# Side-chain replacements in a nanobody against a DUF433 protein

The target, a DUF433 domain-containing protein from Cyanophyceae: MTLTLDLPPELEQYLTKEASQHGLSVEAMTLKLLAKVLHQATDPAFPNVVYRQGASGQPVPVVAGTGIRVQTLAIALHQWGLTKEQLAEEYSLSIPQIEDALAFYAANQVEIEGAMVLEAAIEASHA

The starting nanobody: QVQLVESGGGLVQAGGSLRLSCAASGSSFIILGEGWYRQAPGKQRELVATIFRRGTILYADSVKGRFTISRDNAKNTVYLQMNSLKPEDTAVYYCRHFAETPYGVRDYWGQGTQVTVSS

The site is largely helical. Nanobody CDR2 meets target W80, L82 and E90, while CDR3 extends across target Q71 to W80 and the helix bearing E123. Numbering is sequential along each chain, with no antibody scheme applied.

All structures and binding effects here are computed, not measured. Each candidate carries paired replacements in the nanobody and is compared with the template, the best design so far.

## R106D and D107W

With R106D and D107W, predicted affinity is lower, and the template stands. The original R106 forms a salt bridge with target E123, and D107 hydrogen-bonds to target W80. The candidate cannot be placed reliably, but an aspartate facing E123 would plausibly turn attraction into repulsion.

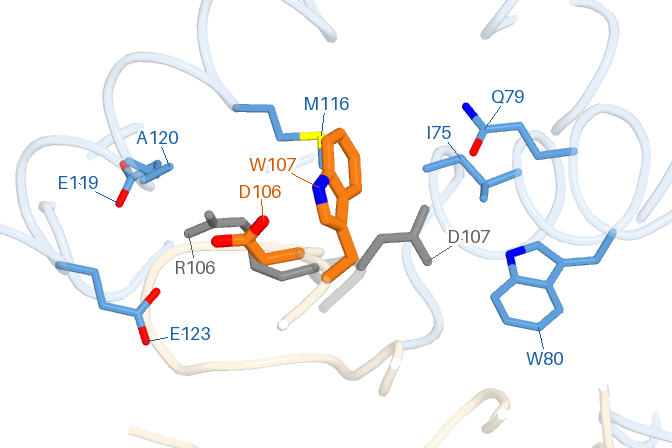
R106D and D107W near target W80, A120 and E123, with old side chains gray, new ones orange and target residues blue. The close-ups each come from a single predicted structure, whose polar contacts are dashed; the discussion ignores those that don't recur across predictions.

## F52N and R96L

F52N with R96L is expected to reduce affinity, so neither is kept. F52 lies against target W80, L82 and E90, while R96 hydrogen-bonds to target Q79. The new binding geometry is uncertain, although asparagine offers less nonpolar surface and a leucine side chain cannot form hydrogen bonds.

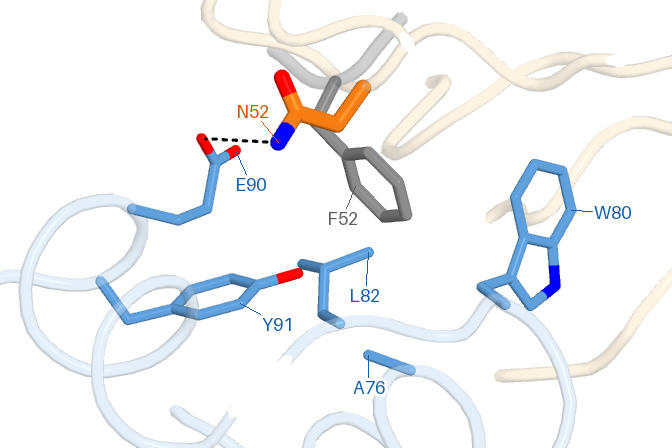
F52N beside target W80, L82 and E90.

## E34M and T56I

Predicted affinity is much higher with E34M and T56I, and this candidate becomes the template. I56 trades threonine's hydrogen bond to target E90 for packing along target Q86, E89 and E90, whose side-chain carbons can accommodate a nonpolar neighbor. Position 34 only grazes target W80 before and after. Broader packing may explain the gain, though removing E34's charge could also contribute.

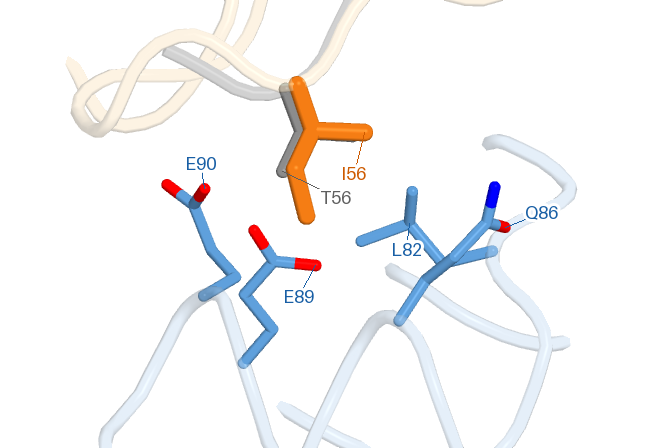
T56I beside target Q86, E89 and E90.

## L32I and Y103A

L32I and Y103A are expected to reduce affinity greatly and are discarded. Y103 spans target A55, S56, I122 and E123, whereas alanine reaches only E119 and E123. Nanobody T101 also loses its hold on target E123. Position 32 stays marginal, so the missing ring is the likelier cause.

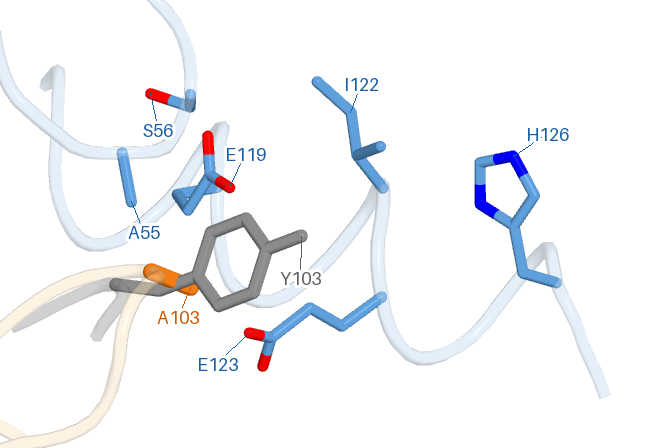
Y103A among target A55, S56, E119, I122 and E123.

## S28N and F98M

For S28N with F98M, predicted affinity is higher, and both enter the template. M98 retains phenylalanine's contacts with target I75, A76 and W80 but gives up T72. Neither residue at position 28 engages the target consistently. Flexible methionine may fit this nonpolar patch more comfortably, but the contacts alone do not explain the gain.

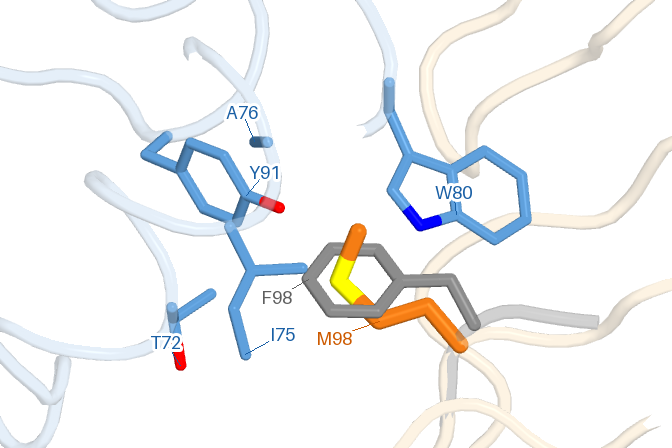
F98M near target T72, I75, A76 and W80.

## F52R and Y103S

Combining F52R and Y103S gives much lower predicted affinity, leaving the template unchanged. R52 gains a hydrogen bond to target Y91 but loses contact with W80. S103 hydrogen-bonds to target E123 but no longer reaches A55 or I122. The new polar contacts apparently cannot make up for the lost aromatic packing.

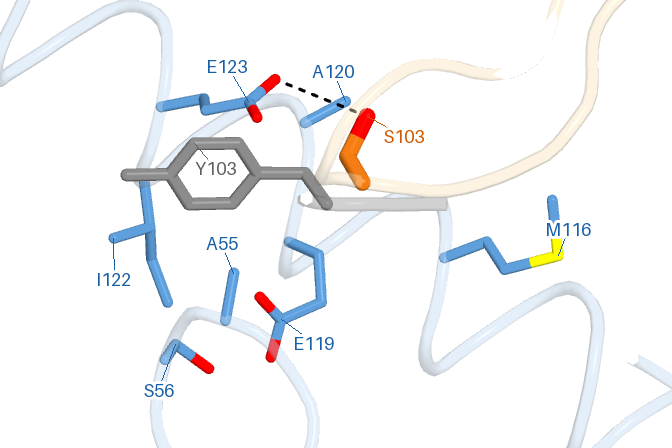
Y103S near target A55, E119, I122 and E123.

## L32Q and G35W

L32Q with G35W is expected to reduce affinity sharply, and the pair is dropped. In the template, L32 skims target T72, E90 and Y91, and G35 skims target W80. No dependable arrangement emerges for the candidate. Tryptophan in place of glycine could crowd the interface or disturb the nanobody's fold.

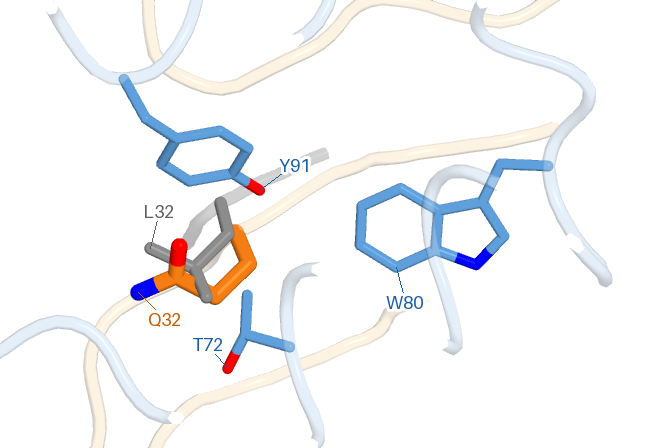
L32Q near target T72, W80 and Y91.

## G33N and D107R

Predicted affinity is much lower for G33N with D107R, so the template stays. G33 sits at the margin of target W80, while D107 rests against that residue and hydrogen-bonds to it. The candidate's placement is uncertain, but arginine cannot take over aspartate's likely role of accepting a hydrogen bond from the indole NH.

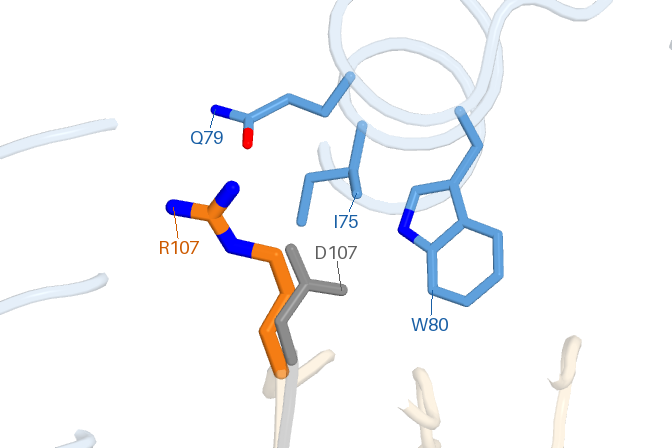
D107R near target I75, Q79 and W80, with the variant laid onto the earlier design's pose.

## G55K and Y108K

G55K and Y108K are expected to enhance affinity, and both are carried forward. Where glycine only brushes target E90, K55 lies along target E89 and makes a backbone hydrogen bond to E90, as I56 now does too. K108 gives up tyrosine's hydrogen bond to target E123. Added positive charge may suit this acidic surface, although neither lysine forms a modelled salt bridge.

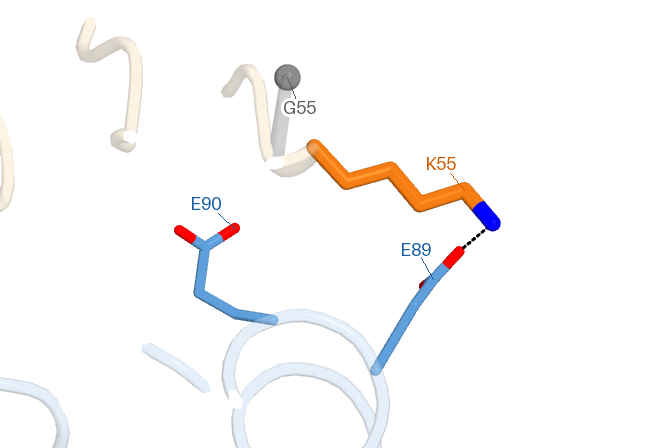
G55K beside target E89 and E90.

## I56S and G104D

With I56S and G104D, predicted affinity is lower, and the template is retained. D104 turns a glancing contact into a salt bridge with target R69 and a hydrogen bond to Q71. However, S56 touches only target E90, giving up Q86 and E89, and nanobody K55 also leaves E89. The lost packing may outweigh the new polar bonds.

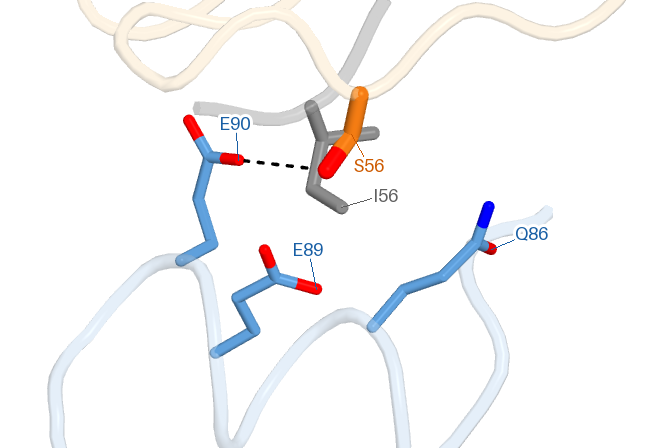
I56S near target Q86, E89 and E90.

## G33F and R96E

The pair G33F and R96E is expected to reduce affinity markedly and is set aside. F33 reaches target A76, W80 and L82, well beyond glycine's slight contact. E96 still hydrogen-bonds to target Q79 but loses arginine's bond to its backbone carbonyl. Nanobody K55 and I56 both release target E89, suggesting that the added bulk or reversed charge unsettles CDR2.

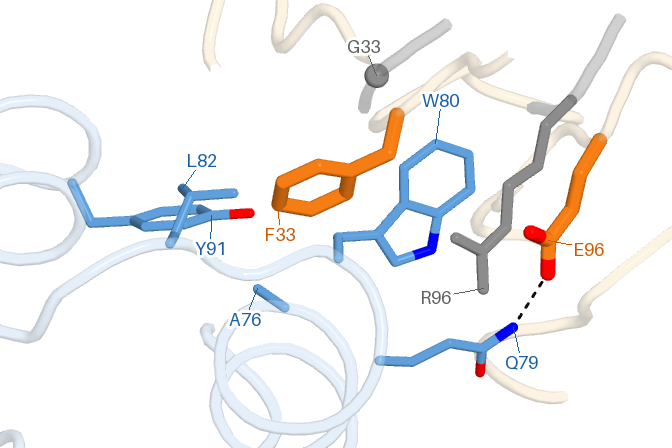
R96E and G33F near target A76, Q79, W80 and L82.

## K55Y and T101N

K55Y with T101N has lower predicted affinity, so neither is adopted. Y55 makes no persistent contact, forfeiting lysine's interactions with target E89 and E90. N101 preserves the hydrogen bond to target E123 but not threonine's packing there. Either loss could account for the decline.

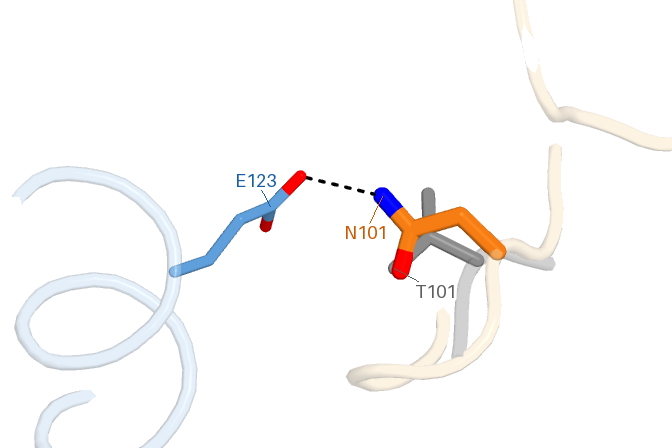
T101N beside target E123.

## T50I and V105Y

T50I and V105Y are expected to reduce affinity, and the template remains. I50 meets target W80 as threonine does. Y105 keeps valine's packing with target Q71, T72 and I75, adds M116 and hydrogen-bonds to T72. Yet nanobody D107 loses its bond to target W80, and M98 slips off target A76. The larger ring may gain contacts at its neighbors' expense.

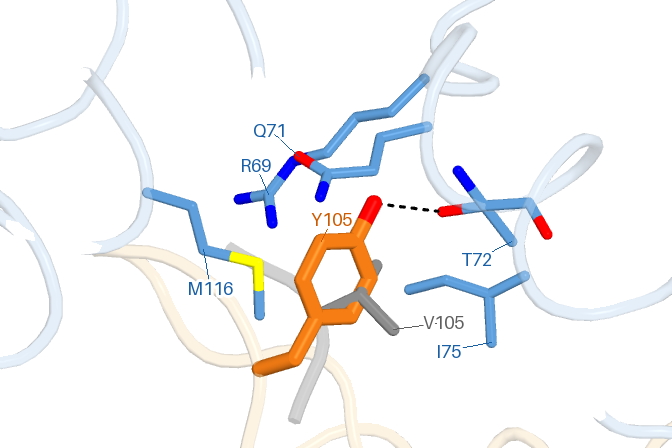
V105Y among target Q71, T72, I75 and M116.

## Y103L and G104S

For Y103L with G104S, predicted affinity is much lower, and both are discarded. Y103 bridges the target's A55–S56 loop and E123 helix, while G104 skirts target R69 and Q71. Neither new residue holds a lasting contact. The nanobody shifts, separating T50 from target W80 and breaking R96's bond to the target Q79 backbone. Nonpolar character alone seems insufficient at position 103.

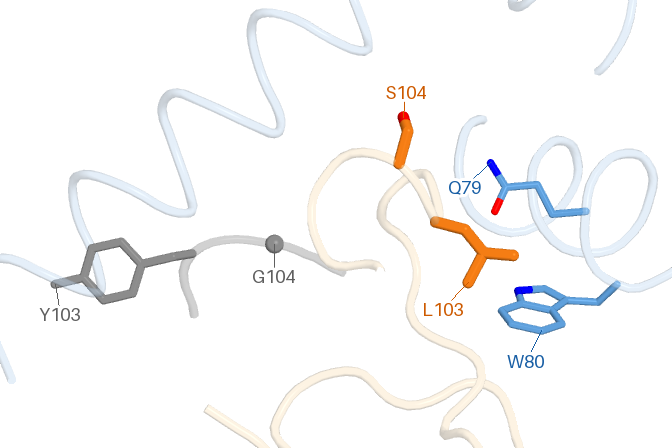
Y103L and G104S with target Q79 and W80, the old binder laid onto the new pose.

## L32V and L58Q

L32V together with L58Q is expected to reduce affinity, leaving the template in place. Position 32 remains peripheral. Q58 exchanges leucine's light contacts with target W80, L82 and Q86 for a hydrogen bond to the G81 backbone. Nanobody E100 loses its salt bridge with target R69 and bonds to T72 instead, which may contribute, but the contacts give no clear cause.

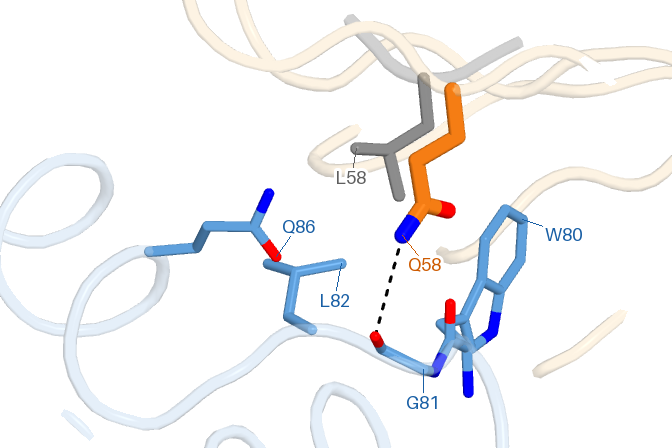
L58Q near target W80, G81, L82 and Q86.

## The resulting design

The best design carries S28N, E34M, G55K, T56I, F98M and Y108K. Its predicted affinity is much higher than that of the starting nanobody, and its interface is modelled with confidence.

Its sequence: QVQLVESGGGLVQAGGSLRLSCAASGSNFIILGMGWYRQAPGKQRELVATIFRRKIILYADSVKGRFTISRDNAKNTVYLQMNSLKPEDTAVYYCRHMAETPYGVRDKWGQGTQVTVSS

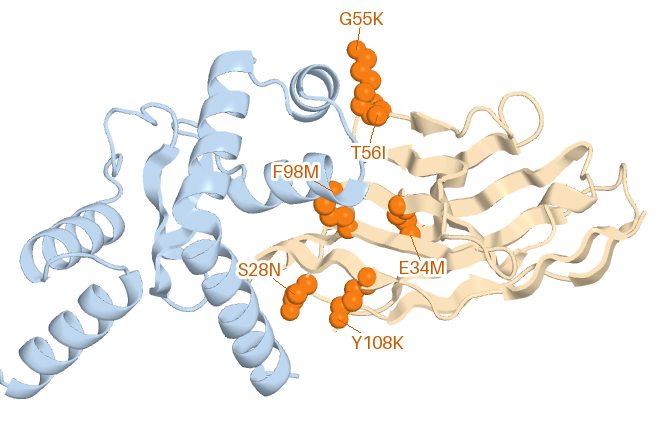
The final complex, with the target pale blue, the nanobody pale orange and side chains that differ from the start as orange spheres.

## What the target wants

Because the replacements come in pairs, individual preferences remain inferences. Around target W80, the predictions favor nonpolar packing from nanobody F52 and M98, a hydrogen-bond acceptor at D107, and R96 donating to the adjacent target Q79 backbone. Along target Q86, E89 and E90, they favor a long basic side chain at nanobody position 55 and a branched nonpolar one at 56, supported by CDR2 backbone hydrogen bonds.

At the target's E123 helix, the predictions favor the broad ring of nanobody Y103, with T101 hydrogen-bonding and R106 supplying positive charge. A compact V105 suits target Q71, T72 and I75.

They disfavor shrinking Y103, reversing the charge at nanobody positions 96, 106 or 107, enlarging G33 or G35, and accepting a new hydrogen bond at the cost of established packing.